The target, an HTH LytTR-type domain-containing protein from Eubacteriales: MGECKLLIKENEGILVCGNSTRVARIRVRDINYISCDNRIITIHTDGFQDSFYGKIGEVYNVLKGYGFEYVNESEIVNIMKIRKMHTNYVVLHEETELICSKTCKHRVRELMWN

The starting minibinder, 77 residues long: NNEEDYEDESPEARRLFRQLRRAVRAGDEREAIRLIRELVEVGADAATILRVIRRNAKNRSLFRALKRNLLRILRQQ

This is the structural model for those sequences.
């Protein structure tokens, strides 16, 4: 598993994740959330997952203009995919539950009201 | 180090976090679940509870079980 470069093809709504040995094209609207565990980034969609070595902050920088926000230090959510927000966790339309930290919850709630 | 994970929590929560860390490291699932419930009741940050569980669980099975119980407890609020 190698490190990947990330870029957005804005005219297509595509996130490209690749290095010299592989490349993936992921529709931004299909992304439910991103997780980071021990420097391994996983992009979660309904049909598949793509994983690579990386820093979650780099993923955030690429996606923050597309309705993505931290729910905690290790996970970034697509706000459009949140079905319901509770005091300490969110439920996505595909039923995943993500714990929401105290430091992130006010920003997430604010974005849901927009 | 590991106590930095919860140093911003209340004195009561910090005492419970020290106990949780020990229970998780020992694989004492029943005691860890009890402490998770107490931490939620005293208002500890749920993401902090999850971080402590993640950093101290010796195997993936224990981590998954404790995370599931944390979510169950949060749903009961």
């Amino acid at each position: 598993m190698g490190e990947c470069k990330l870029l957005i093809k804005e005219n297509e709504g595509i996130l490209v994740c690749g290095n010299s040995t592989r490349v993936a094209r992921i529709r931004v609207r299909d992304i439910n959330y991103i997780s980071c565990d021990n420097r391994i980034i996983t992009i979660h969609t309904d049909g598949f997952q793509d994983s690579f070595y990386g820093k979650i902050g780099e993923v955030y920088n690429v996606l923050k203009g597309y309705g993505f926000e931290y729910v905690n230090e290790s996970e970034i959510v697509n706000i459009m995919k949140i079905r319901k927000m509770h005091t300490n966790y969110v439920v996505l339309h595909e039923e995943t539950e993500l714990i929401c930290s105290k430091t992130c919850k006010h920003r997430v709630r604010e974005l849901m009201w927009n | 180090n590991n106590e930095e994970d919860y140093e911003d929590e209340s004195p009561e929560a910090r005492r419970l976090f020290r106990q949780l860390r020990r229970a998780v490291r020992a694989g004492d699932e029943r005691e860890a679940i009890r402490l998770i419930r107490e931490l939620v009741e005293v208002g500890a940050d749920a993401a902090t509870i999850l971080r402590v569980i993640r950093r101290n669980a010796k195997n993936r099975s224990l981590f998954r079980a404790l995370k599931r119980n944390l979510l169950r407890i949060l749903r009961q609020q």

The site lay mostly on strands and loops of the target. The binder's helix 4 set L70, L71, L74 and R75 against a patch formed by target N88, Y89, E97 and I99. From helix 3, A47, L50 and R51 met target S101, I99 and E73, respectively, while G43 and D45 in the preceding loop hydrogen-bonded to target K102. All structures and binding effects here are computed, not measured, and may be mistaken. Each round tested a change to the parent, the best design up to that point.

The first round, G43K, was computed to be neutral. This loop position hydrogen-bonded to target K102 through its backbone, which lysine could do just as glycine had. The new side chain added no contact.

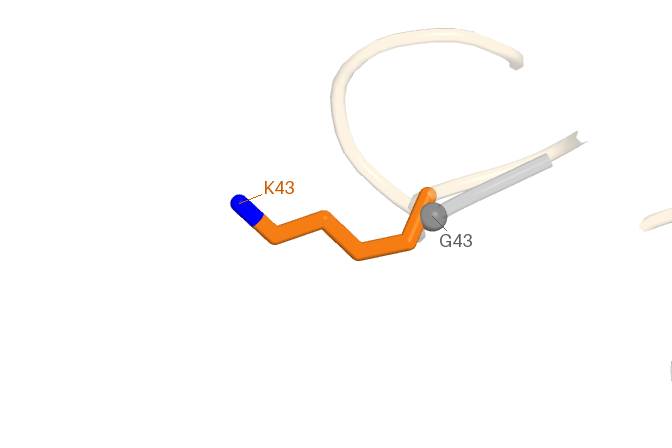
G43K, with no target residue near enough to draw; close-ups show the old side chain in gray, the new one in orange and target residues in blue. In every panel, a dashed line is a polar contact in that particular model; the text counts only contacts that most of the models share.

With L74H, predicted binding was far weaker. The leucine in helix 4 had rested against target N88 and Y89, and the histidine variant could not be placed on the target with confidence. A rigid, polar ring may be a poor substitute here, but no reliable contacts were available to show why.

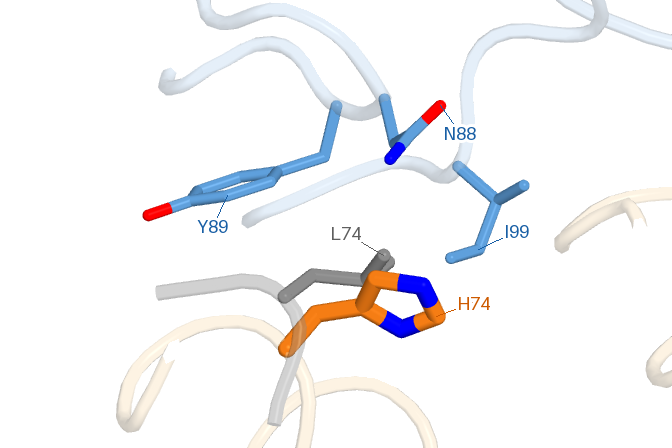
L74H, shown with target N88, Y89 and I99.

R75Q was predicted to bind worse. The arginine in helix 4 had lain along target Y89 and E97 and formed a salt bridge with the glutamate. Glutamine still touched Y89 but offered E97 only a hydrogen bond, which suggests that the positive charge or longer reach mattered.

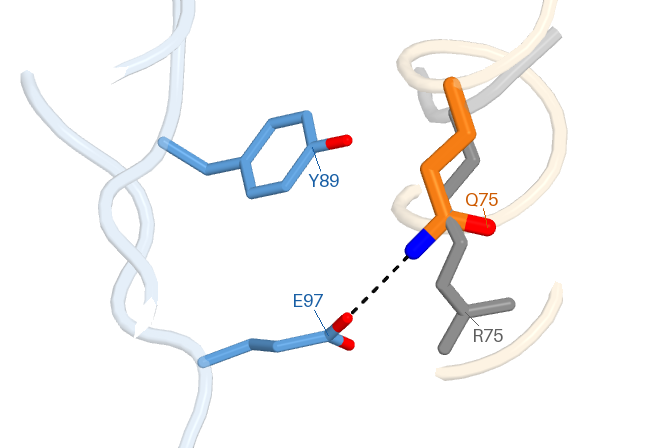
R75Q beside target Y89 and E97.

L74Q was expected to be a weaker binder. Glutamine kept the leucine's contacts with target N88 and Y89 and added a hydrogen bond to N88, while binder A46 settled against target I99. Burying an amide means stripping water from it, and the new bond may not have repaid that cost.

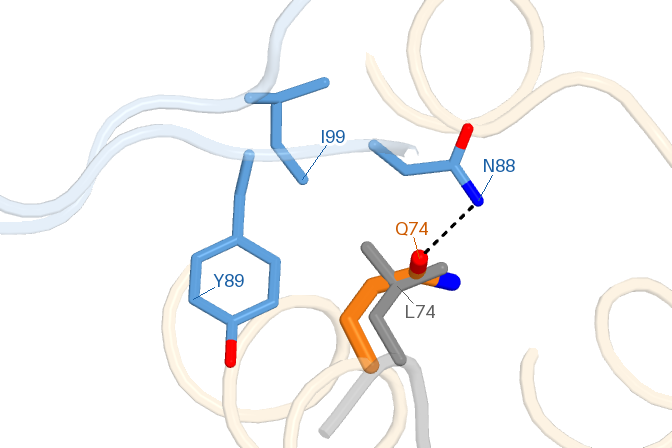
L74Q with target N88, Y89 and I99.

In the loop, D45N was computed to be unfavorable. Aspartate had hydrogen-bonded to the backbone of target K102. Asparagine still touched and hydrogen-bonded to that residue, but the backbone bond from binder G43 to K102 disappeared. The negative charge may have helped position the loop beside the target's lysine.

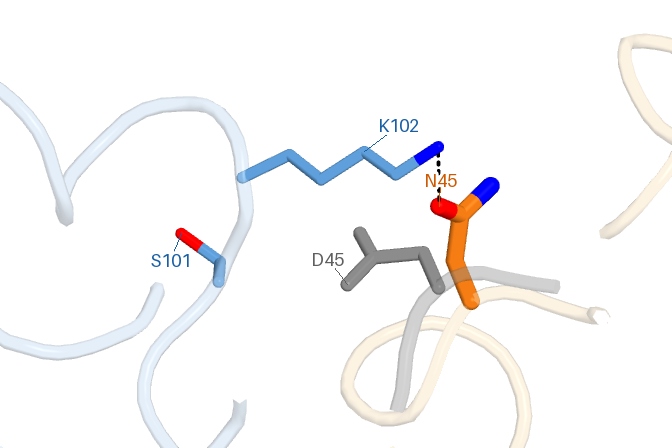
D45N next to target S101 and K102.

R55K left predicted binding about the same. Neither arginine nor lysine made a lasting contact with the target from this helix 3 position, and the swap preserved the charge.

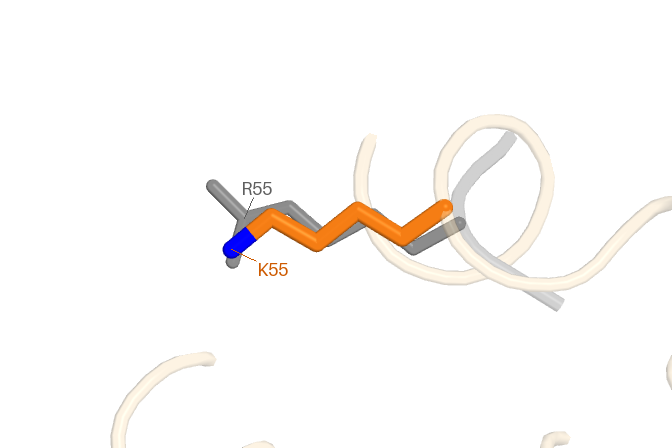
R55K, with no target residue close enough to be drawn.

L50T was also computed to be neutral. Leucine had leaned on target I99 from helix 3, whereas the shorter threonine only grazed it. That hydrophobic contact apparently contributed little on its own.

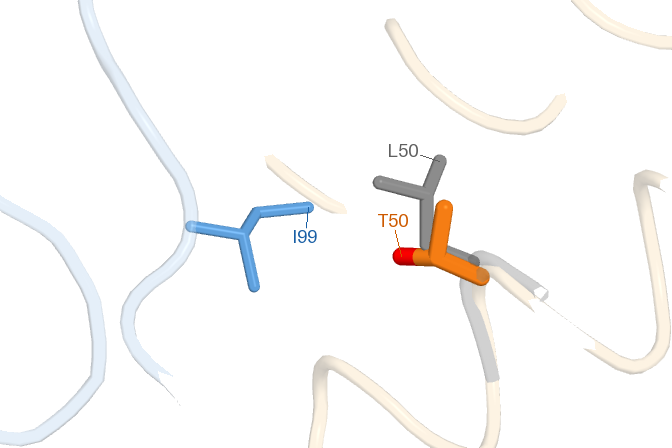
L50T opposite target I99.

A46R was predicted to bind worse. The alanine, early in helix 3, had just brushed target N88 and I99. Arginine pressed against N88, but binder L74 lost its contact with that same residue. The large side chain seems to have gained its place at a neighbor's expense.

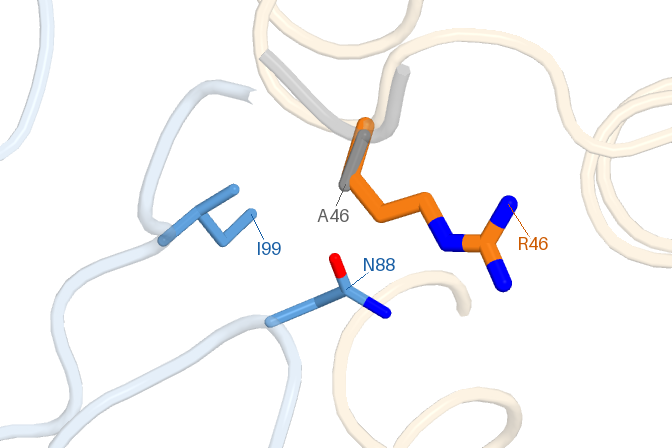
A46R with target N88 and I99.

Predicted binding was stronger with K67R. Lysine at this helix 4 position had no persistent partner on the target, but arginine hydrogen-bonded to the backbone of target E97. Its guanidinium group reaches farther and offers more hydrogen-bond donors, which probably let it catch a backbone carbonyl on the strand. This variant became the parent.

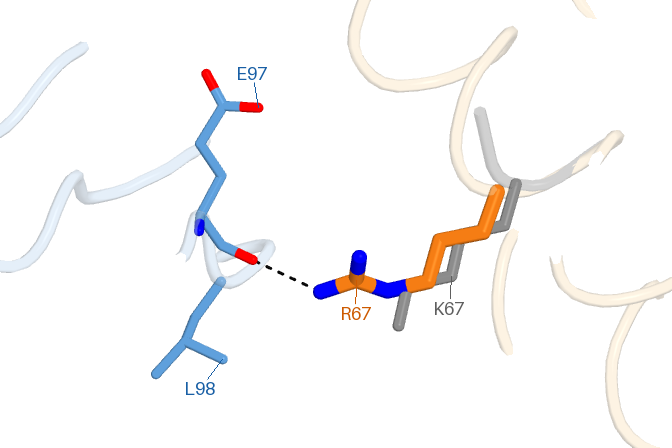
K67R alongside target E97 and L98.

On that parent, L50Y made no appreciable difference to predicted binding. Tyrosine kept the leucine's contact with target I99, extended to N72 and E75, and hydrogen-bonded to E75. Binder R54 also met target S74, and binder R55 formed a salt bridge with target E73. The added contacts did not translate into a computed gain, so leucine stayed.

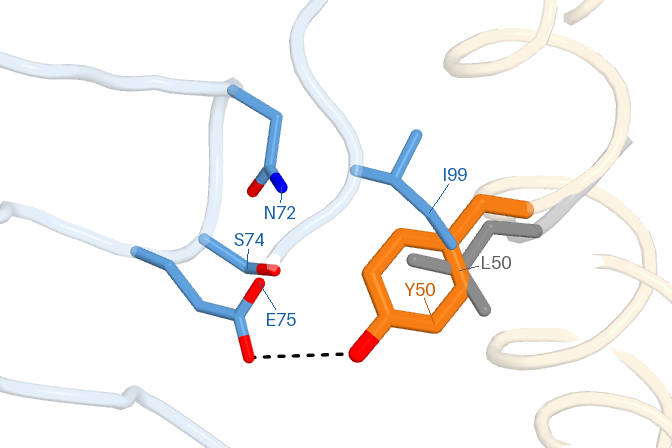
L50Y among target N72, S74, E75 and I99.

L74M was expected to be a much weaker binder. Methionine touched target N88 and Y89 just as leucine had, so the contacts do not explain the drop. Taken with the histidine and glutamine results, it suggests that the position depended on leucine's branched shape as well as its hydrophobicity.

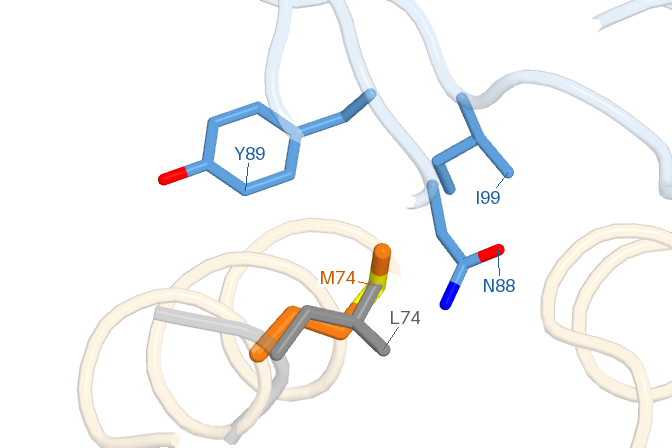
L74M against target N88, Y89 and I99.

R51K was computed to be favorable. Both arginine and lysine lay against target E73 from helix 3 and formed a salt bridge with it, leaving the reason for the gain unclear. The change was carried forward, making the parent R51K/K67R.

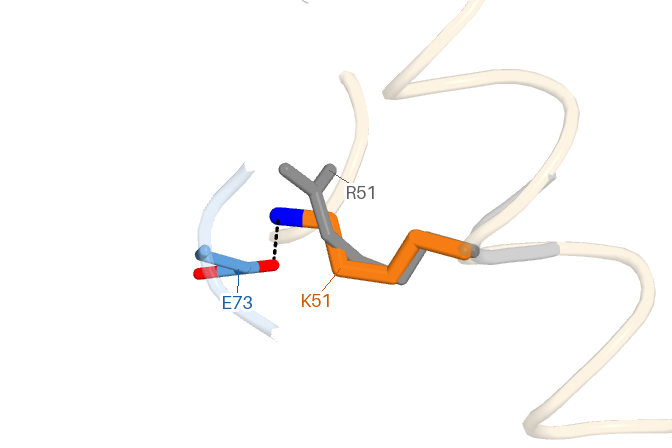
R51K facing target E73.

L50Y, tried again on this new parent, was predicted to bind worse. Tyrosine once more reached beyond target I99 to N72 and E75 and hydrogen-bonded to E75, while binder R54 now formed a salt bridge with target E73. Nothing in these contacts accounts for the loss, but the same change can evidently fare differently once a neighboring residue has changed.

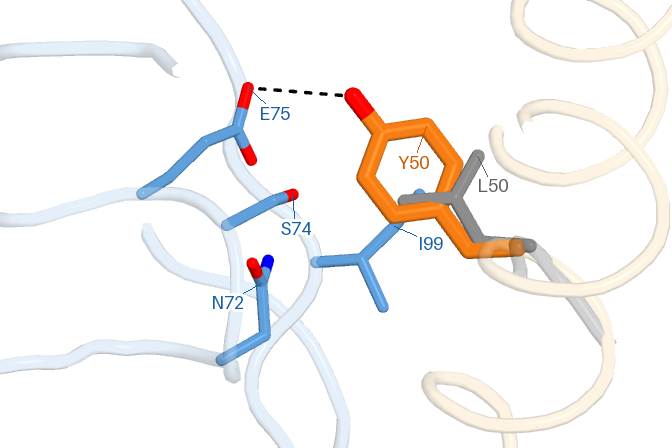
L50Y in the R51K/K67R parent, with target N72, S74, E75 and I99.

A47G was expected to be a stronger binder. Alanine had sat against target S101, while glycine only skimmed S101 and I99. Elsewhere, binder R54 gained a contact with target S74 and binder R67 a salt bridge with target E75, although binder K51 lost its salt bridge with target E73. Glycine usually destabilizes a helix, but removing the methyl group may have let helix 3 settle into a better fit. The parent became A47G/R51K/K67R.

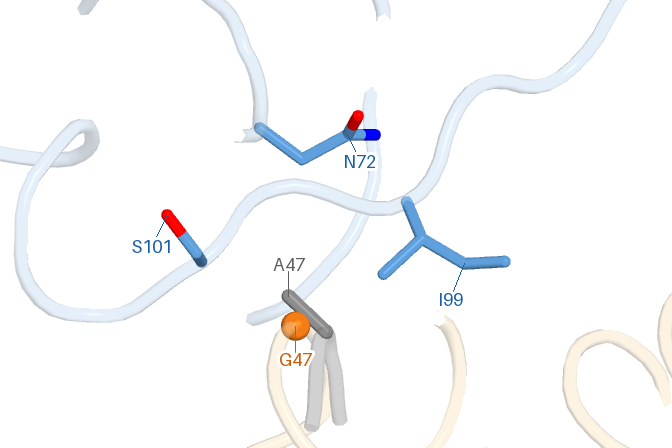
A47G near target N72, I99 and S101.

A65S was computed to have little effect. This helix 4 position made no sustained contact with the target as either alanine or serine, so the added hydroxyl had no evident role in the interface.

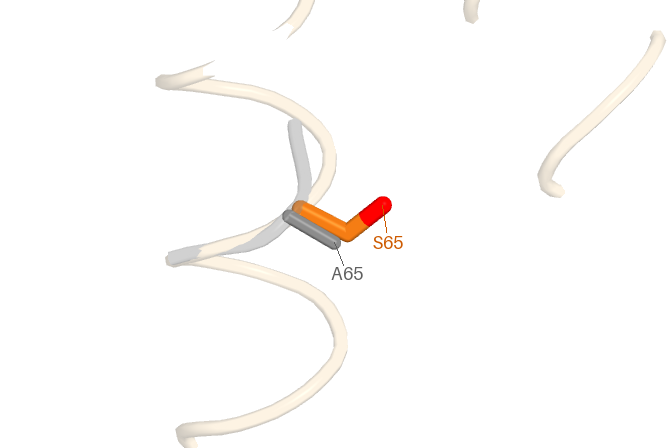
A65S, with no target residue within drawing range.

Predicted binding was weaker with L50K. Lysine retained the contact with target I99, touched N72, hydrogen-bonded to S74 and formed a salt bridge with E75, while binder R54 lost its contact with S74. The lysine may have competed for partners that R54 and R67 already served. As with tyrosine, reaching farther from position 50 brought no computed benefit.

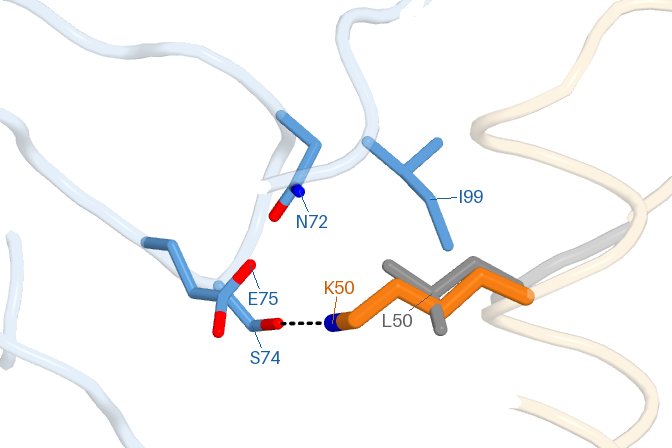
L50K among target N72, S74, E75 and I99.

R67A was predicted to bind far worse. In the parent, this arginine linked two parts of the site, with a salt bridge to target E75 and a hydrogen bond to the backbone of target E97. Alanine could make neither, supporting the idea that the arginine had become an anchor.

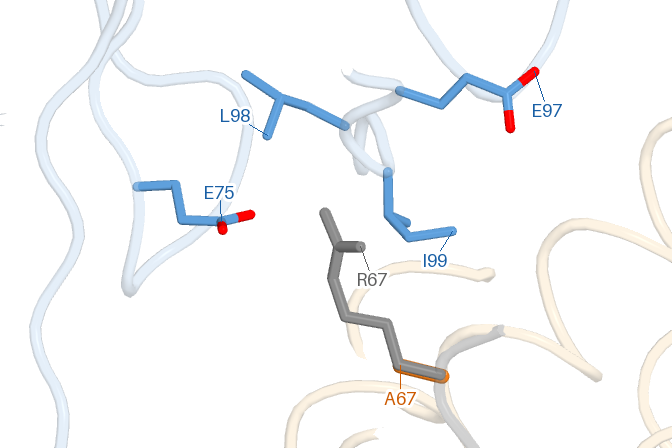
R67A with target E75, E97, L98 and I99.

G47H was computed to be strongly unfavorable. Where glycine had scarcely met the target, histidine lay against N72, E73 and S101. Binder K51 regained its salt bridge with target E73, but binder R54 lost target S74, and binder R55 and R67 lost their salt bridges with target E73 and E75, respectively. The ring probably acted as a wedge, consistent with glycine having outperformed alanine here.

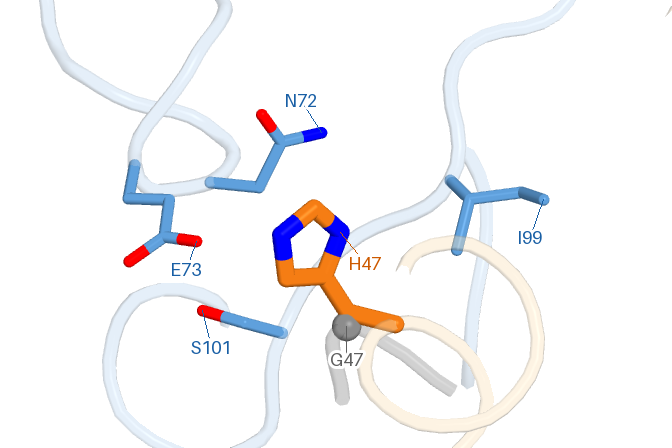
G47H beside target N72, E73, I99 and S101.

With K51A, predicted binding was essentially unchanged. In this parent the lysine touched target E73 without forming a salt bridge, and alanine made only slight contact. Binder R55 supplied the parent's charge pairing with E73, which may explain why the lysine was dispensable. The parent was retained.

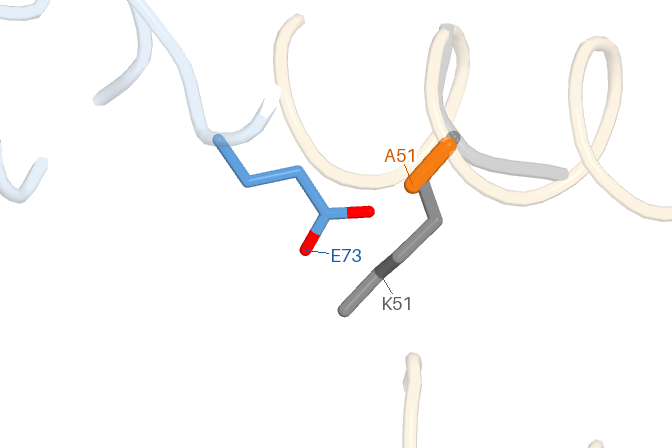
K51A opposite target E73.

The best design overall was A47G/R51K/K67R, which had a confidently modelled interface and was predicted to bind far better than the starting design.

Its sequence: NNEEDYEDESPEARRLFRQLRRAVRAGDEREAIRLIRELVEVGADAGTILKVIRRNAKNRSLFRALRRNLLRILRQQ

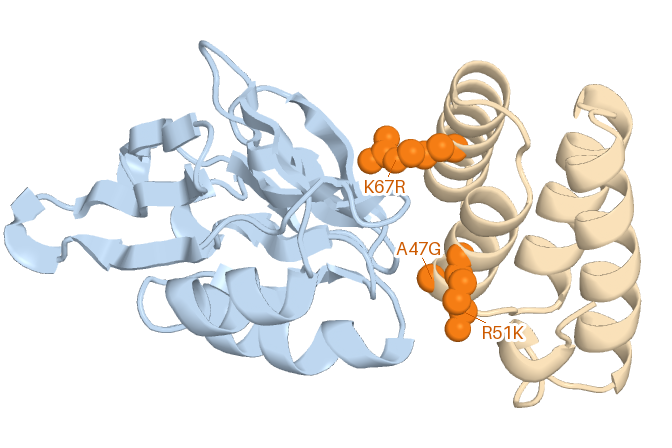
The final complex, with the target in pale blue, the binder in pale orange and the side chains that differ from the start as orange spheres.

Against this target, the predictions favor a binder whose helix 4 combines closely fitting leucines with arginines. Position 74 called for leucine against target N88 and Y89, with histidine, glutamine and even methionine all disfavored. Binder L70 and L71 covered target I99, though neither was varied. Arginine was preferred at 67, where it reached target E75 and the backbone of E97, and at 75, where it lay on target Y89 and paired with E97.

In the loop and helix 3, the predictions favor aspartate at 45 beside target K102, alanine over arginine at 46, and glycine at 47. In the final model, binder R54 touched target S74 and hydrogen-bonded to the backbone of target C36, while binder R55 paired with target E73, though neither was tested in that arrangement. Position 50 accepted leucine or threonine and gained nothing from tyrosine or lysine. Position 51 preferred lysine to arginine but later tolerated alanine. The main things to avoid are bulk at 46 and 47, replacement of L74, and loss of the charged side chains at 45, 67 and 75. Added contacts were a poor guide by themselves, especially when they came at the cost of those made by neighboring residues.